Interviewer: What is the target?

Designer: EutR, a helix-turn-helix transcriptional activator from Gammaproteobacteria, or possibly one domain of it. The binder is a nanobody.

Interviewer: Here are the sequences, each numbered sequentially, without an antibody scheme.

Target: MLAMGTMLEEAQPMVSAESVSHQSYRRLLAQAREYVLENSAEPLTVLDLCQQLYVSRRTLQNAFHAILGIGPNAWLKRIRLNAVRRELISPWSERETVKEAAMQWGFWHLGQFATDYQQLFAEKPSMTLHHRLRQWV

Starting nanobody: QVQLVESGGGLVQPGGSLRLSCAASGFTFTDYAMNWYRQVPGQGLEWVTSISYDGSAYYADSVKGRFTVSRDNPKSTVSLQMNSLKPEDTGVYYCMAVNVPNVDISHWGQGTQVTVSS

In silico complex, binder last:
């Protein structure tokens, strides 16, 4: 099923056994992303990902390390931070405050969220929202 | 436009060392995990190593202890230090970037040749 993503095997040279395994890892990560986005308000854990994707923790960790060089927990935080930013930018968002957007994506501790957001994006979440209002007027 | 340009390949004797470099442009470097792959003669692509924006790195078993990957985020470069090289390490080495939030987005370099021959 290729609803939102493209499998990128078609541009590659002859596929090896390890390359086939690596393609499977990329597919697994794409499925994990889809699941997280479909369950935006849920405080999903690595265990939840393992259960949904029918893989062991070891397999999931190996896939994330091999493709992204980070573990699934660190990845979960980053994908959710990116989702909040998308909300803050969008003029169609029903979330009118930073708090609403952050909580929509499972961030319950707003101080820590703001720190993590600023570290990743080099911008406070309130400033992102301010730019939305200026950009869409 | 997006570019990944590998350099540093060449001919080296067994037991020697090489340092590969990959210069990236056209995208936000810290959004991407950086990878090295190699194409060994008569075989397909083989994953070698990956490194996240914070420097966390993972290696294929065949290169652990001999290869070290690093990245310089301000310069948008990733490097691969290859020590104790073996004839089996001969191949074309590709730099590859994967978008961390959206793993379906990736970019490939054109590769650099590494030849380990006595």
């Amino acid at each position: 099923m290729l609803a939102m993503g493209t499998m990128l095997e078609e541009a590659q040279p002859m596929v090896s056994a390890e390359s086939v395994s690596h393609q499977s890892y990329r597919r697994l990560l794409a499925q994990a992303r889809e699941y997280v986005l479909e369950n935006s308000a849920e405080p999903l854990t690595v265990l939840d990902l393992c259960q949904q994707l029918y893989v062991s923790r070891r397999t999931l960790q190996n896939a994330f390390h091999a493709i992204l060089g980070i573990g699934p927990n660190a990845w979960l935080k980053r994908i959710r931070l990116n989702a909040v930013r998308r909300e803050l930018i969008s003029p169609w968002s029903e979330r009118e405050t930073v708090k609403e957007a952050a909580m929509q994506w499972g961030f319950w501790h707003l101080g820590q969220f703001a720190t993590d957001y600023q570290q990743l994006f080099a911008e406070k979440p309130s400033m992102t929202l301010h730019h939305r209002l200026r950009q869409w007027v | 436009q997006v570019q990944l340009v590998e350099s540093g390949g060449g001919l080296v004797q067994p037991g020697g060392s090489l340092r590969l470099s990959c210069a990236a442009s056209g995208f936000t470097f810290t959004d991407y995990a950086m990878n090295w792959y190699r194409q060994v003669p008569g075989q397909g692509l083989e994953w070698v190593t990956s490194i996240s924006y914070d420097g966390s790195a993972y290696y294929a078993d065949s290169v652990k202890g001999r290869f070290t990957v690093s990245r310089d985020n301000p310069k948008s470069t990733v490097s691969l230090q290859m020590n104790s090289l073996k004839p089996e390490d001969t191949g074309v080495y590709y730099c590859m970037a994967v978008n961390v939030p959206n793993v379906d987005i990736s970019h490939w370099g054109q590769g650099t040749q590494v030849t380990v021959s006595s």

Where is the site?

Designer: Mostly on helices. The target offers a largely nonpolar stretch from A66 to I70, along with H22, H65 and the arginines R26, R33 and R78. All structures and binding effects here are computed, not measured.

Interviewer: True or false: the binder substitutions A33K and N35S together boost affinity.

Designer: False; predicted affinity drops sharply, and no reliable binding arrangement emerges. A33 rests against the target's L68, while N35 only grazes A66 and I67. A long, charged lysine probably suits that greasy spot poorly.

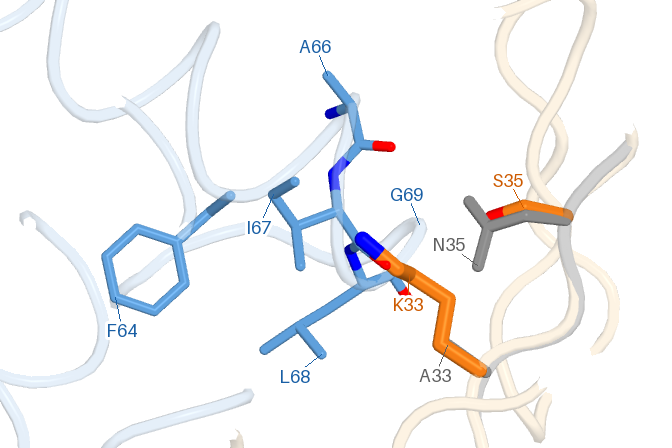
A33K and N35S overlaid on the earlier pose near target A66, I67 and L68, with old side chains gray, new ones orange and target residues blue. In every panel, a dashed line is a polar contact in that particular model; the description keeps to bonds found in a majority of the models.

Interviewer: Do S50N, Y58R and S106A hurt binding?

Designer: Yes, badly, in the model, which cannot place this candidate with certainty. All three original residues make hydrogen bonds to the target: S50 to the A66 backbone, Y58 to H65 and S106 to R26. Disturbing them together may cost too much.

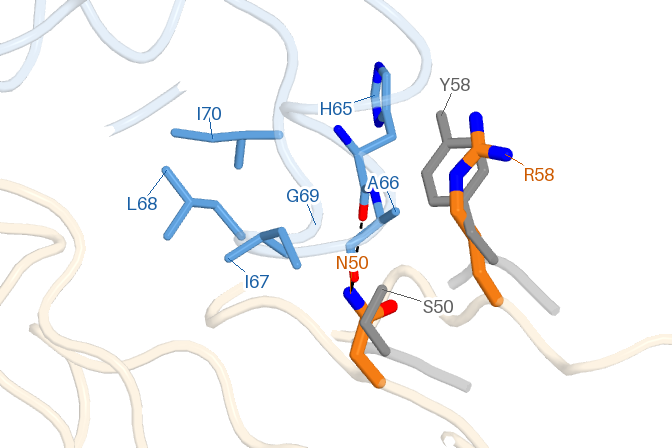
S50N and Y58R beside target H65, A66 and G69.

Interviewer: Do S52T, V103Y and S106G favour or disfavour binding?

Designer: They strongly disfavour predicted binding, leaving no dependable pose. S52 lies against target G69 and I70, and V103 nestles among L29, A30 and L68. Tyrosine may be too large there, and glycine cannot keep serine's bond to R26.

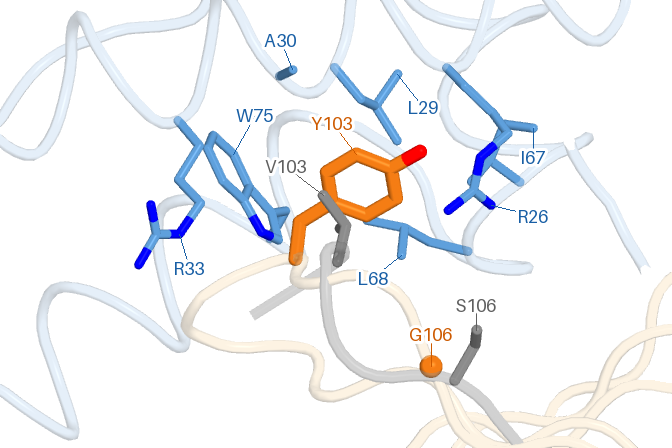
V103Y and S106G near target R26, L29, A30 and L68.

Interviewer: Do S50M and D104Y raise, lower or preserve binding?

Designer: They lower it greatly, with the modelled docking unresolved. D104 only skims target R26 and A30. I suspect methionine more, since it lacks the hydroxyl with which S50 can bond to the A66 backbone.

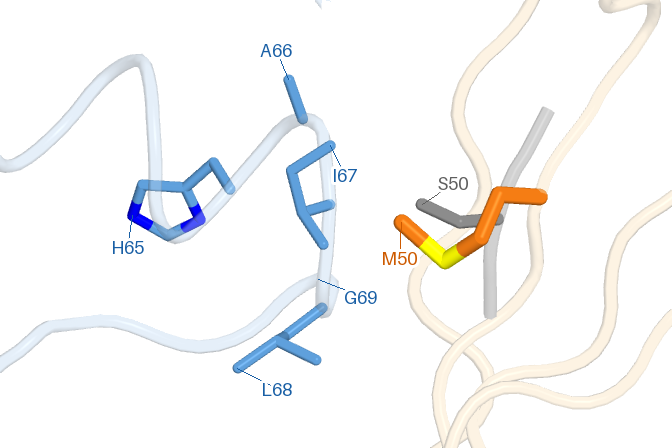
S50M beside target H65, A66 and I67.

Interviewer: True or false: A33P, S50N and N99Y improve affinity.

Designer: False; expected affinity plunges, and the pose is uncertain. N99 hardly meets target L68, but the other substitutions disturb established contacts with L68 and A66. Proline could also distort CDR1.

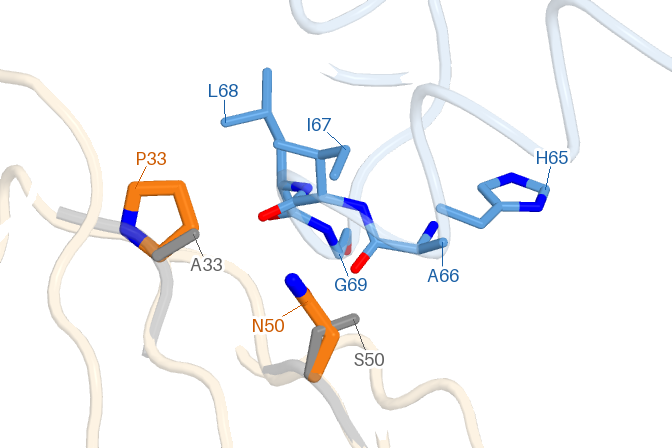
S50N and A33P overlaid on the earlier pose near target A66 and L68.

Interviewer: Do D31N, A33S and S52M harm binding?

Designer: Yes, the predicted harm is severe, with no credible complex. Asparagine removes the charge behind D31's salt bridge to target R78, serine puts a polar group beside L68, and methionine may crowd G69. Any could be responsible.

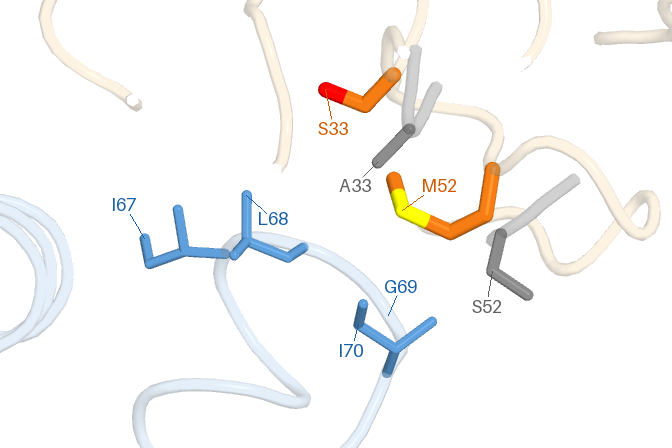
S52M and A33S near target L68, G69 and I70.

Interviewer: How do S52V and S56T bear on binding?

Designer: They heavily disfavour it in the prediction, and the nanobody finds no settled position. S52 sits against target G69 and I70, while S56 just brushes G69. The changes look mild, but both add branching, perhaps where there is no room.

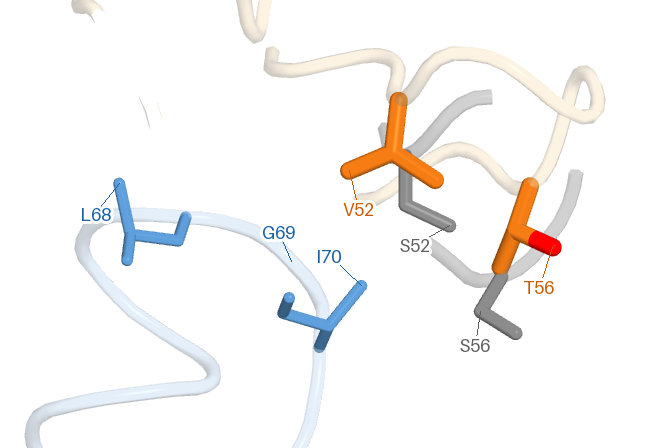
S52V and S56T near target G69 and I70.

Interviewer: Do N35K, N99M and S106K raise, lower or preserve binding?

Designer: They lower computed binding drastically, without a trustworthy pose. N35 and N99 make only glancing contact with the target's A66 to L68 stretch. S106 bonds to R26, which would plausibly repel a lysine.

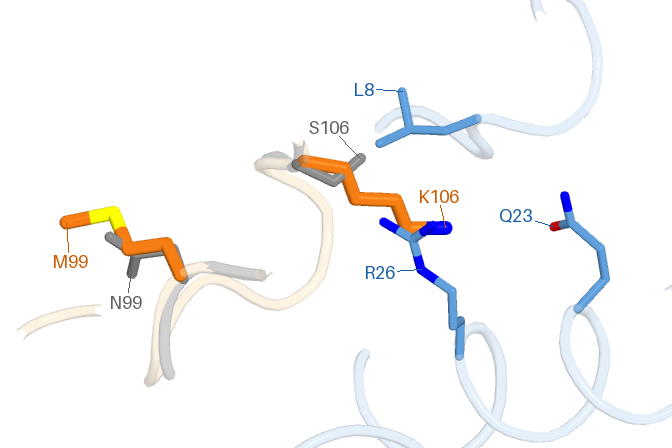
S106K and N99M overlaid on the earlier pose near target Q23 and R26.

Interviewer: True or false: Y58K and N102D strengthen binding.

Designer: False; predicted binding is far weaker and its geometry unclear, so the starting design remains the incumbent. Aspartate might seem a good partner for target R33, which N102 touches. But lysine removes the ring covering H65 and G69, which may outweigh any benefit.

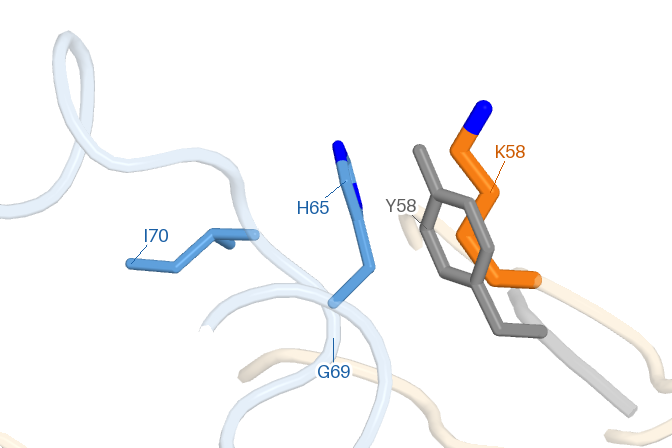
Y58K beside target H65, G69 and I70.

Interviewer: Do P101F and S106Y hurt binding?

Designer: No, they are predicted to help, and this candidate becomes the incumbent. Like the proline, F101 touches target N82 and bonds to R33 through its backbone, but it also reaches R78 and I79. Y106 trades a hydrogen bond for packing against R26. Aromatic rings lie well along arginine side chains, which may compensate for losing D31's salt bridge to R78 and V100's contacts with L68 and R78. Neither substitution can take sole credit.

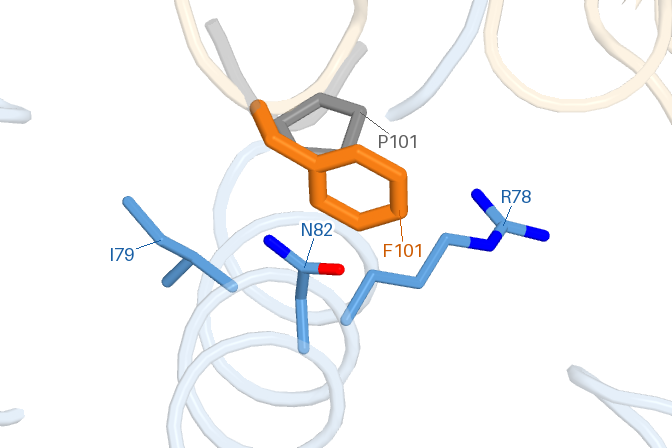
P101F among target R78, I79 and N82.

Interviewer: On that incumbent, do S50F, D54G and Y58A favour binding?

Designer: They strongly disfavour modelled binding, and no convincing fit appears. D54 has no lasting target contact here. Phenylalanine, however, replaces the small hydrogen-bond partner of A66 with a bulky ring, and alanine probably leaves H65 and G69 uncovered.

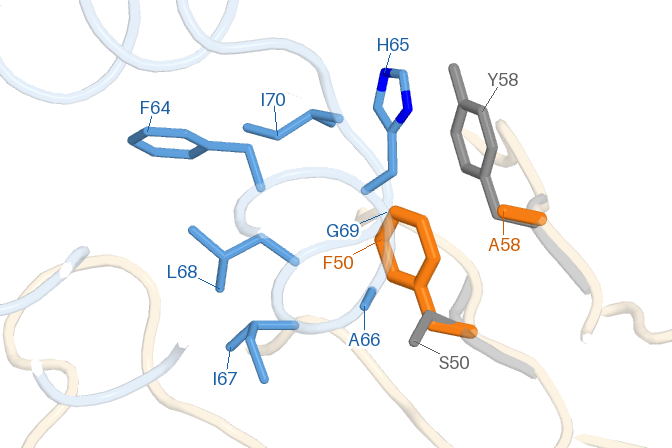
S50F and Y58A overlaid on the earlier pose near target H65, A66 and G69.

Interviewer: Do D54S, F101E and V103F raise, lower or preserve binding?

Designer: They lower expected binding steeply, with the placement in doubt. Glutamate puts a charge where F101 meets the target's nonpolar I79, and phenylalanine may overfill the space among L29, A30 and L68. D54 has no stable contact to lose.

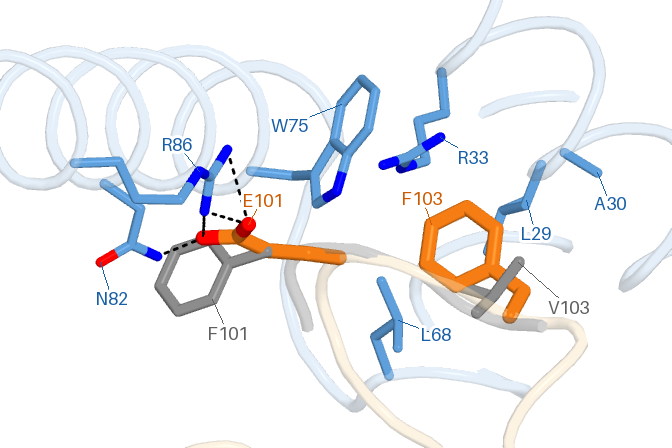
V103F and F101E near target L29, A30, L68 and N82.

Interviewer: True or false: Y58S, V98I and F101L boost affinity.

Designer: False; predicted affinity goes down and the pose shifts, so the incumbent stays. L101 keeps phenylalanine's partners, I98 contacts target R26 and I67 instead of L68, and V100 regains L68. S58 still touches H65 but loses the hydrogen bond and the G69 contact, making it the likeliest cause.

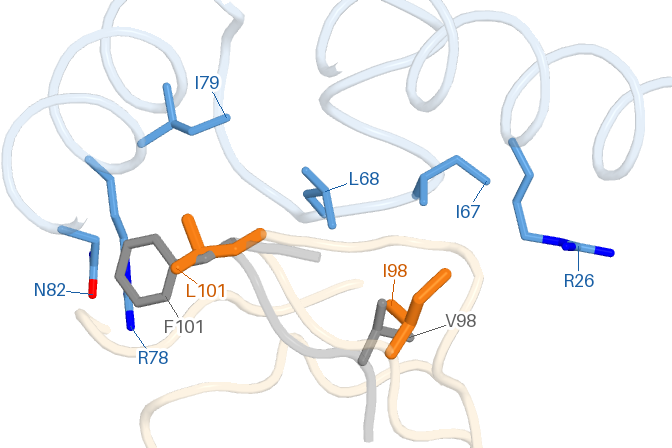
F101L and V98I near target R26, I67, R78 and I79.

Interviewer: Do T28I, Y53P and V98I hurt binding?

Designer: No, they help in the model, giving a new incumbent. I98 again exchanges target L68 for R26 and I67. Position 28 has no steady contact before or after, and P53 gives up tyrosine's contacts with R78 and L120. Elsewhere, D31 gains a salt bridge to R85 and F101 reaches F121, perhaps because the loops settle differently. V98I also appears in the previous, weaker candidate, so it guarantees nothing.

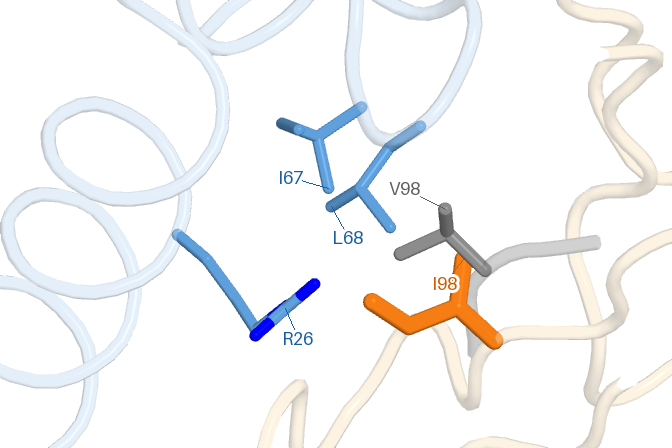
V98I beside target R26, I67 and L68.

Interviewer: Do D31Q and S56Y favour or disfavour binding?

Designer: They disfavour predicted binding, and the incumbent holds. Neutral Q31 loses the salt bridge to target R85 and merely grazes F121, while Y56, like serine, scarcely meets G69. The pose shifts: V100 picks up L68 and F101 picks up L120, but N35's hydrogen bond to the I67 backbone and I98's contact with I67 disappear. The lost charge is a plausible cause.

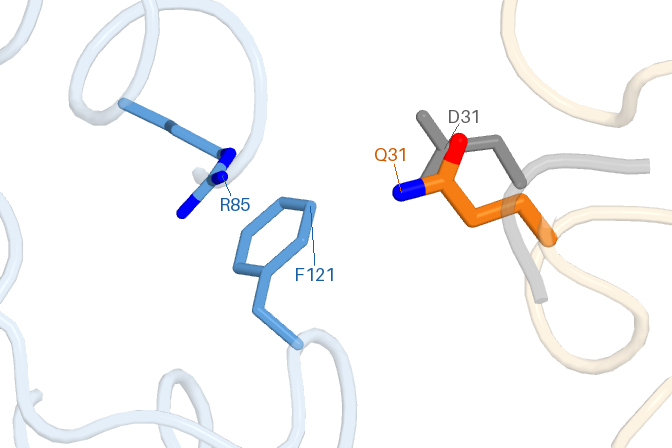
D31Q near target R85 and F121.

Interviewer: Which design is best overall?

Designer: The one carrying T28I, Y53P, V98I, P101F and S106Y. Its predicted binding is far better than the start's, and its interface is modelled with confidence.

Final nanobody: QVQLVESGGGLVQPGGSLRLSCAASGFIFTDYAMNWYRQVPGQGLEWVTSISPDGSAYYADSVKGRFTVSRDNPKSTVSLQMNSLKPEDTGVYYCMAINVFNVDIYHWGQGTQVTVSS

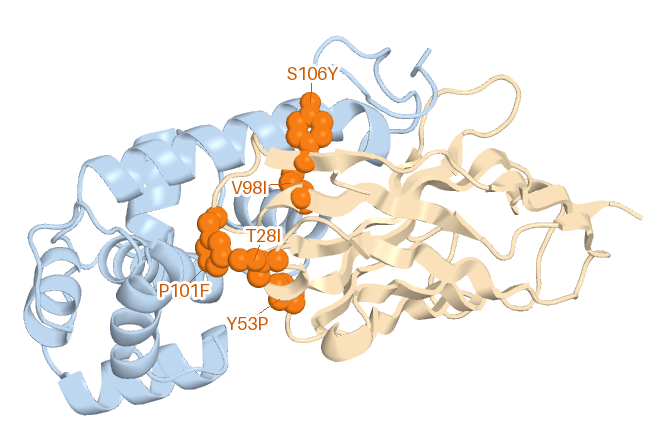
The final complex, with the target pale blue, the binder pale orange and side chains that differ from the start as orange spheres.

Interviewer: What does this target want from a binder?

Designer: The predictions favour a close fit around the target's H65 to G69. That means small binder residues at A33, S50 and S52, hydrogen bonds from N35, W47 and S50 to the target backbone, and tyrosines at 37 and 58 bonding to H22 and H65.

In CDR3, they favour aliphatic I98 and V103 against the target's nonpolar side chains, with aromatic F101 against R78, N82 and F121 and Y106 against E9 and R26. Acidic D31 and D54 pair with target R85 and R78.

They argue against enlarging binder positions 33, 50, 52 or 103, replacing Y58, neutralising D31, or putting a charge at 101 or 106. Every candidate combines substitutions, so each of these position-level lessons is an inference.